Engineer: What is the target?

Analyst: A carrier domain-containing protein from Ruminiclostridium, possibly just one domain of it. The binder is a nanobody.

Engineer: The target sequence is: MNEEIFQRLQKIFFTRFNIDFKSKSTMDYEKHLLGEDWGLKPRDLLVLFIDIESQFGISISEKEIERGNFSSINNLVRIISTETACKIGCGMR

The starting nanobody is: QVQLQESGGGLVQPGGSLRLSCAASGTISISAAMGWYRQAPGKERELVASILSPSITDYAESVEGRFTISRDNVKNTLYLQMNSLKPEDTAMYYCRDMRTDSWGQGTQVTVSS

Where is the site?

Analyst: It spans the target's helical residues from Pro42 to Glu53 and from Glu62 to Glu66, plus nearby loops. Numbering is sequential along each chain, not by an antibody scheme. All structures and binding effects here are predictions from computer models, not measurements.

Engineer: Does valine in place of the binder's Ala32, in CDR1, disrupt association?

Analyst: No, it is predicted to promote it. The starting design has no reliable pose, whereas Val32 rests against the target's Phe49 and Glu62. A larger nonpolar side chain probably helps seat the loop. This candidate becomes the reference, the best design so far and the basis for further replacements.

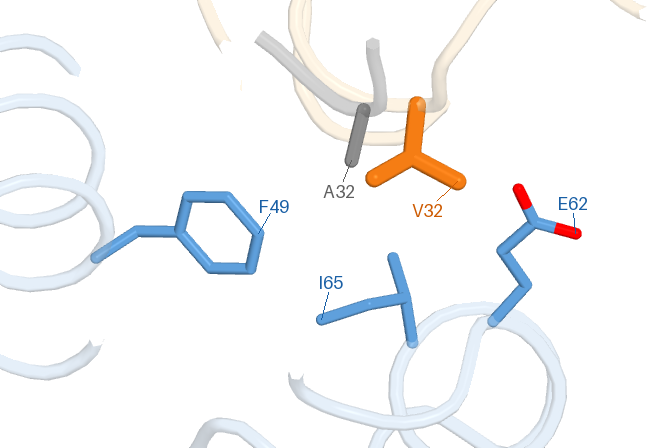
Valine in place of Ala32 near the target's Phe49, Glu62 and Ile65, with the old side chain gray, the new one orange and target residues blue. Throughout, dashed lines are the polar contacts of just the one model drawn; the text follows the consensus of the predictions, so the two can differ.

Engineer: Are aspartate in place of Ala33 and tyrosine in place of Ile51 tolerated?

Analyst: No, predicted affinity falls sharply. Ala33 lay against the target's Phe49 and Ile51 grazed its Leu46; now no dependable pose emerges. Charge beside a hydrophobic surface or added bulk could be responsible. Neither replacement is kept.

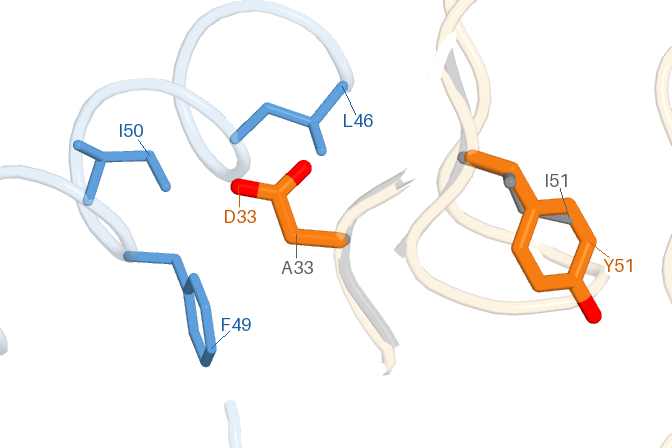
Aspartate at 33 and tyrosine at 51, laid onto the earlier pose, by the target's Leu46, Phe49 and Ile50.

Engineer: Does threonine in place of Ser55, in CDR2, improve complementarity?

Analyst: No, modelled binding is essentially unchanged. Serine made no lasting contact and threonine only brushes the target's Leu34, so the extra methyl seems to have little to do. Ser55 stays.

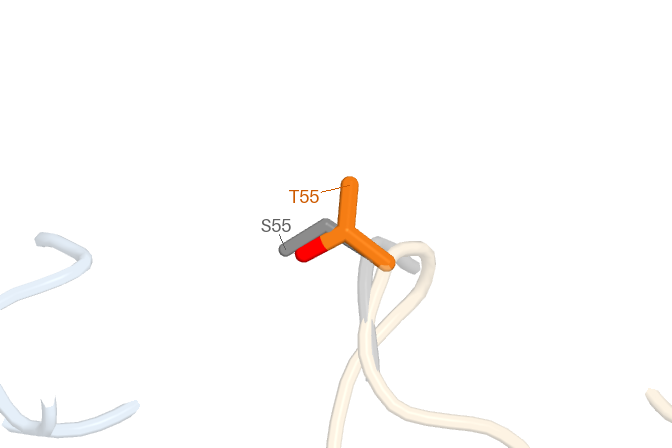
Threonine in place of Ser55, with no target residue near enough to draw.

Engineer: Do aspartate in place of Ser53 and lysine in place of Ile56 help or hurt?

Analyst: They hurt badly in the prediction. Ser53 skimmed the target's Ile65, and Ile56 nestled against its Pro42 and Leu45. With both charged, the pose becomes uncertain, plausibly because these nonpolar neighbors cannot replace the water a charge gives up. The reference stands.

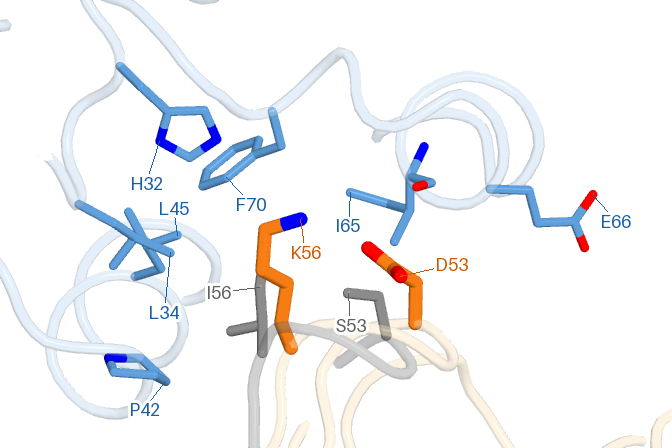
Aspartate at 53 and lysine at 56, with the target's Pro42, Leu45 and Ile65.

Engineer: Do glycine in place of Ser53 and serine in place of Pro54 undermine what the reference does well?

Analyst: No, they build on it, with better predicted binding. Position 53 still just reaches the target's Ile65, and 54 still has no stable partner, but the binder's Met98 now meets the target's Leu46. A more flexible CDR2 may let the nanobody settle differently. Both carry forward.

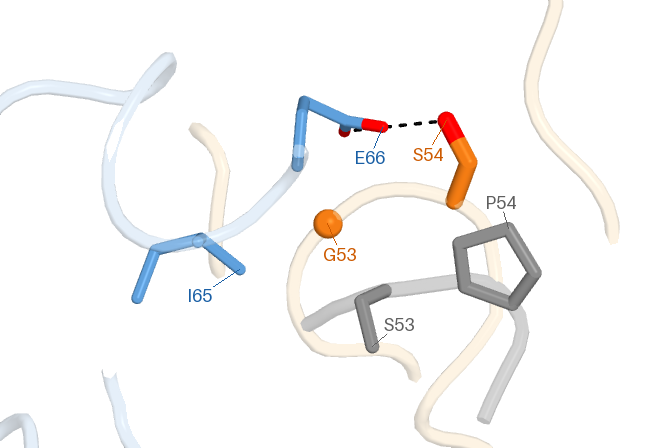
Glycine at 53 and serine at 54, near the target's Ile65 and Glu66.

Engineer: Do alanine in place of Val32 and lysine in place of Arg99 disrupt association?

Analyst: Yes, severely, the model predicts. Alanine keeps the target's Phe49 and Glu62 but loses Ile65. Lysine preserves the salt bridge to the target's Glu53, but gives up arginine's packing on Phe49 and hydrogen bonds to Ser59 and the Ile60 backbone. Either loss could matter, and both replacements are dropped.

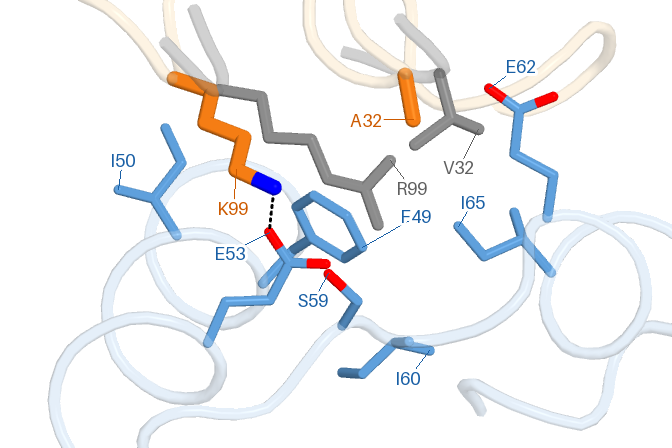
Alanine at 32 and lysine at 99, with the target's Phe49, Glu53, Ile60 and Ile65.

Engineer: Is glutamate in place of Met98, in CDR3, tolerated?

Analyst: Yes, and predicted affinity even improves. Glutamate retains methionine's packing on the target's Leu46 and adds a salt bridge to its Arg43. The binder's Asp58 loses its own bridge to that arginine, but framework Tyr37 and Leu47 now engage it, and Ala33 reaches Leu46. This charge probably suits because it has a partner. Glu98 joins the reference.

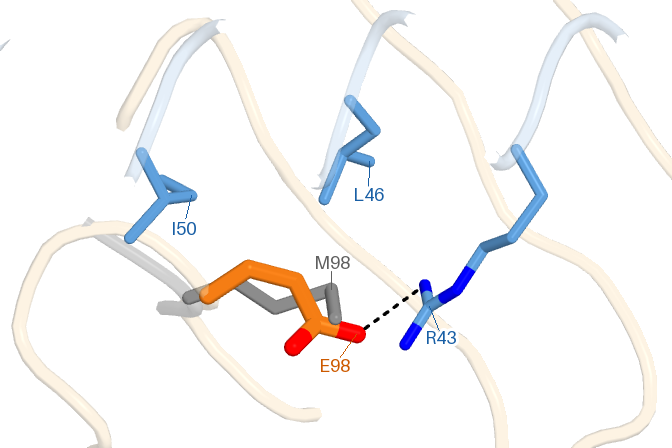
Glutamate in place of Met98, beside the target's Arg43, Leu46 and Ile50.

Engineer: Do leucine in place of Val32 and isoleucine in place of Thr57 improve complementarity?

Analyst: Yes, computed binding improves, though the contacts don't show why. Leucine keeps the target's Phe49 and Glu62 but not Ile65, and isoleucine only grazes its Pro42, as threonine did. The binder's Leu52 also loses the target's Leu45. The pair enters the reference.

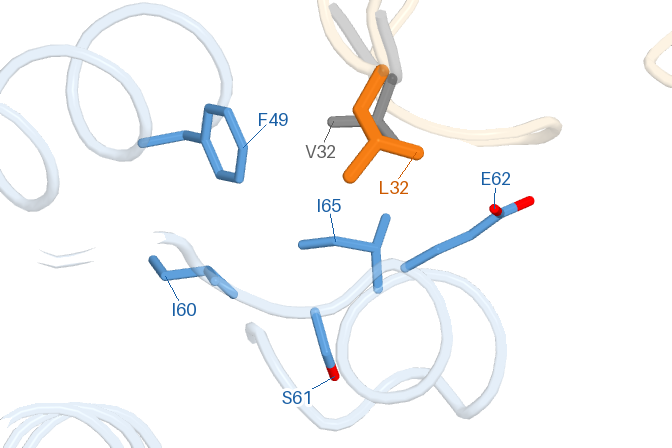
Leucine in place of Val32, near the target's Phe49, Glu62 and Ile65.

Engineer: Do tyrosine in place of Leu32 and methionine in place of Gly53 help or hurt?

Analyst: They are predicted to hurt greatly. Tyrosine stays on the target's Phe49 but trades Glu62 for a hydrogen bond to Glu53. Methionine presses against Phe49, Glu62 and Ile65, where glycine hardly met the target. Meanwhile the binder's Ala33 and Arg99 lose Phe49, suggesting the bulk displaces existing contacts. Neither is kept.

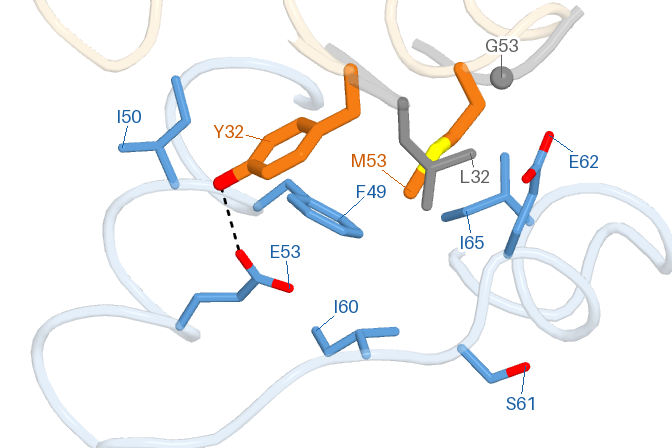
Tyrosine at 32 and methionine at 53, with the target's Phe49, Glu53, Glu62 and Ile65.

Engineer: Does glutamine in place of Ser54 undermine the reference?

Analyst: No, it keeps pace in the prediction. In this reference, serine hydrogen-bonds to the target's Glu66 through both backbone and side chain. Glutamine keeps the backbone bond and swaps the other for packing, apparently an even trade. Ser54 remains.

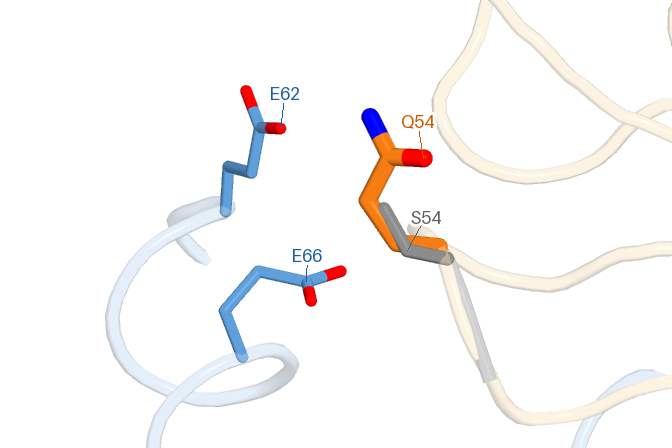
Glutamine in place of Ser54, near the target's Glu62 and Glu66.

Engineer: Does valine in place of Leu52 disrupt association?

Analyst: Yes, the predicted disruption is large. Valine touches the same target residues, Leu46, Phe49 and Ile65, but the binder's Ala33 loses Leu46 and its Asp58 loses a hydrogen bond to the target's Arg43 backbone. The shorter side chain may fill this hydrophobic patch less well and shift its neighbors. Leu52 stays.

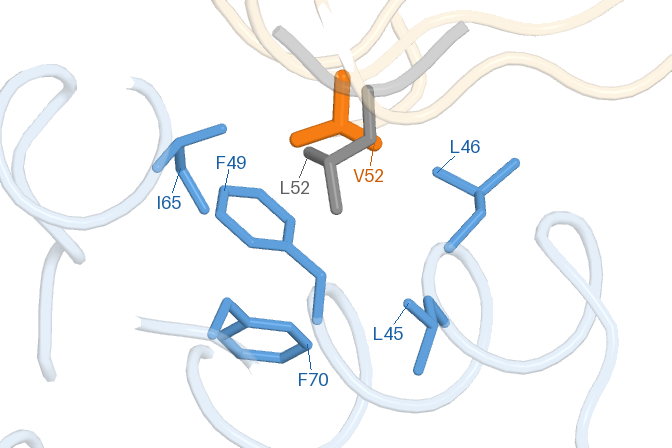
Valine in place of Leu52, among the target's Leu46, Phe49, Ile65 and Phe70.

Engineer: Are alanine in place of Leu32 and isoleucine in place of Ser54 tolerated?

Analyst: No, predicted affinity drops. Alanine loses the target's Phe49, though it still touches Glu62 and adds a backbone hydrogen bond there. Isoleucine forfeits serine's bonds to the target's Glu66 and finds no substitute. Either could account for it, and the reference holds.

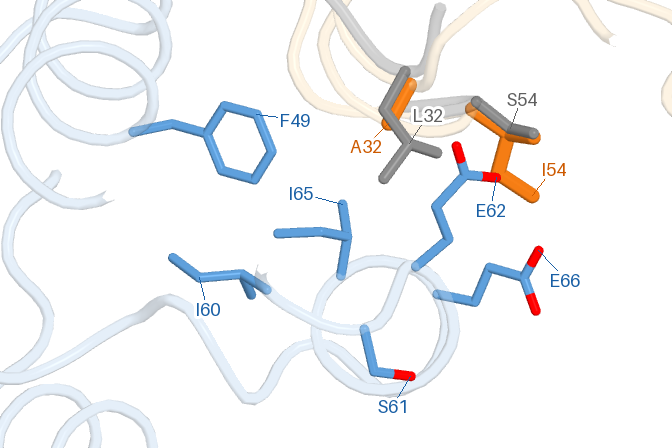
Alanine at 32 and isoleucine at 54, with the target's Phe49, Glu62 and Glu66.

Engineer: Does tyrosine in place of Leu32, by itself, improve complementarity?

Analyst: No, modelled binding worsens. The ring leaves the target's Phe49 to lie along Glu62, Ile65 and Glu66, hydrogen-bonding to the last, and the binder's Arg99 loses its bond to the target's Ile60 backbone. Tyrosine seems too large for leucine's spot, so Leu32 stays. The steeper fall alongside Met53 suggests methionine added a cost of its own.

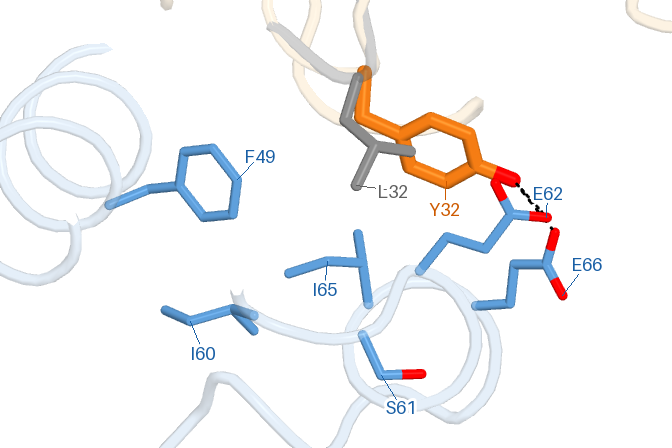
Tyrosine in place of Leu32, near the target's Phe49, Glu62, Ile65 and Glu66.

Engineer: Do alanine in place of Leu32 and lysine in place of Arg99 help or hurt?

Analyst: They hurt predicted binding. Alanine still touches the target's Phe49 and Glu62, adding a backbone bond to the latter, but offers less surface. Lysine holds the target's Glu53 while losing Phe49, Ile50 and the Ile60 backbone. Extra packing by the binder's Ala33 and Leu52 apparently cannot compensate. Both replacements are set aside.

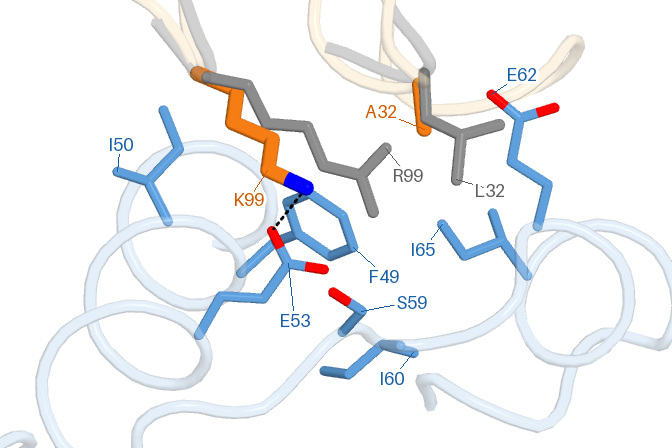
Alanine at 32 and lysine at 99, with the target's Phe49, Ile50, Glu53 and Glu62.

Engineer: Do arginine in place of Ser29 and lysine in place of Arg99 undermine the reference?

Analyst: No, they are predicted to build on it. Position 29 has no persistent contact before or after, and lysine again keeps only the bridge to the target's Glu53. The binder's Ala33 moves from Phe49 to Ile50, Ser54 bonds to Glu62, and Ile56 reaches Ile65. The gain can't be assigned to either replacement, but the earlier lysine candidates both had Ala32, which may explain their losses. Both carry forward.

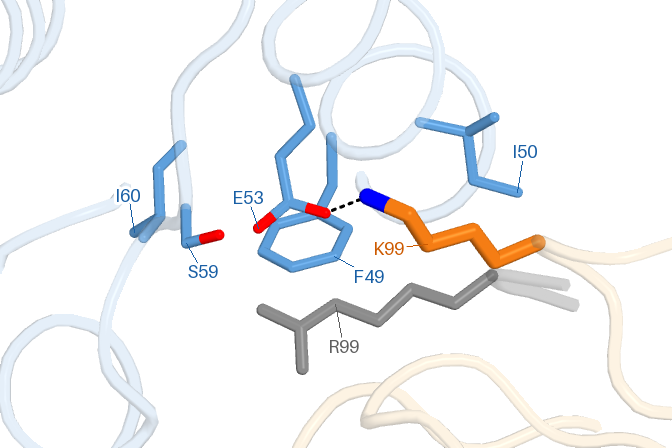
Lysine in place of Arg99, near the target's Phe49, Ile50 and Glu53.

Engineer: Do alanine in place of Leu32 and proline in place of Ser54 disrupt association?

Analyst: Yes, heavily, in the prediction. Alanine meets the target's Phe49 and Glu62 with a smaller side chain. Proline, unable to donate a hydrogen bond, exchanges serine's bond to Glu62 for packing on Glu66, and the binder's Asp58 loses the target's Pro42. Reduced packing and a stiffer loop could both contribute. The reference is unchanged.

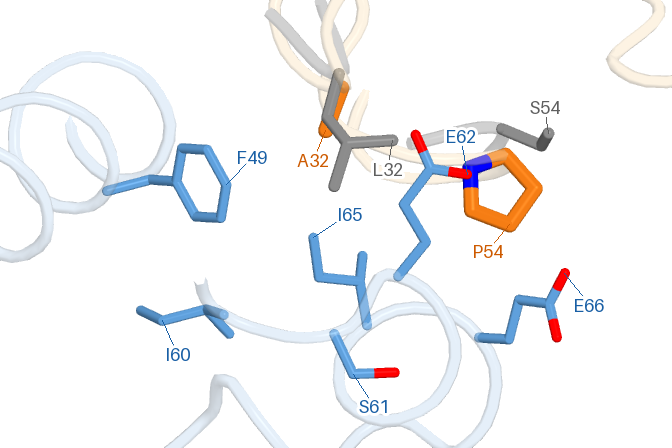
Alanine at 32 and proline at 54, with the target's Phe49, Glu62 and Glu66.

Engineer: Which design is best overall?

Analyst: The one carrying Arg29, Leu32, Gly53, Ser54, Ile57, Glu98 and Lys99. It is predicted to bind far better than the start, with a confidently modelled interface. Its sequence is: QVQLQESGGGLVQPGGSLRLSCAASGTIRISLAMGWYRQAPGKERELVASILGSSIIDYAESVEGRFTISRDNVKNTLYLQMNSLKPEDTAMYYCRDEKTDSWGQGTQVTVSS

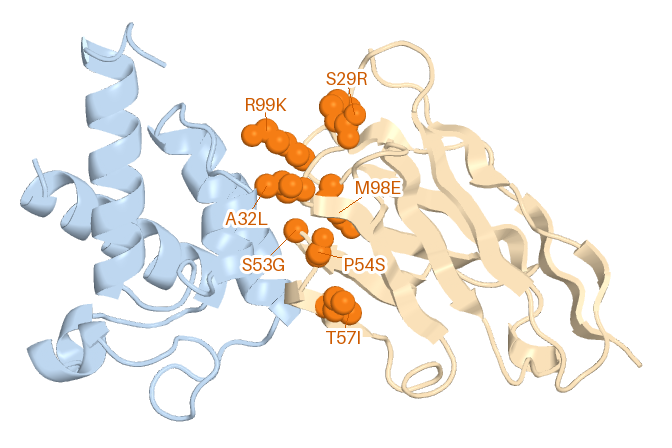
The final complex, with the target pale blue, the binder pale orange and side chains that differ from the start as orange spheres.

Engineer: What does this target want from a binder?

Analyst: The predictions favor well-sized aliphatic side chains on its hydrophobic patch. The binder's Leu52 covers the target's Leu46, Phe49, Ile65 and Phe70, Leu32 meets Phe49 and Glu62, Ala33 fits against Leu46 and Ile50, and Ile56 covers Pro42, Leu45 and Ile65.

Around that patch, they favor polar partners: glutamate at binder position 98 for the target's Arg43, supported by Tyr37, Leu47 and Asp58; a positive charge at 99 for the target's Glu53; and a hydrogen-bond donor at 54 for its Glu62 or Glu66. Position 53 appears best kept small.

They disfavor valine at 52 and tyrosine at 32. Alanine at 32, isoleucine or proline at 54, and charges at 33, 53 or 56 also look best avoided, though that evidence comes mostly from paired replacements.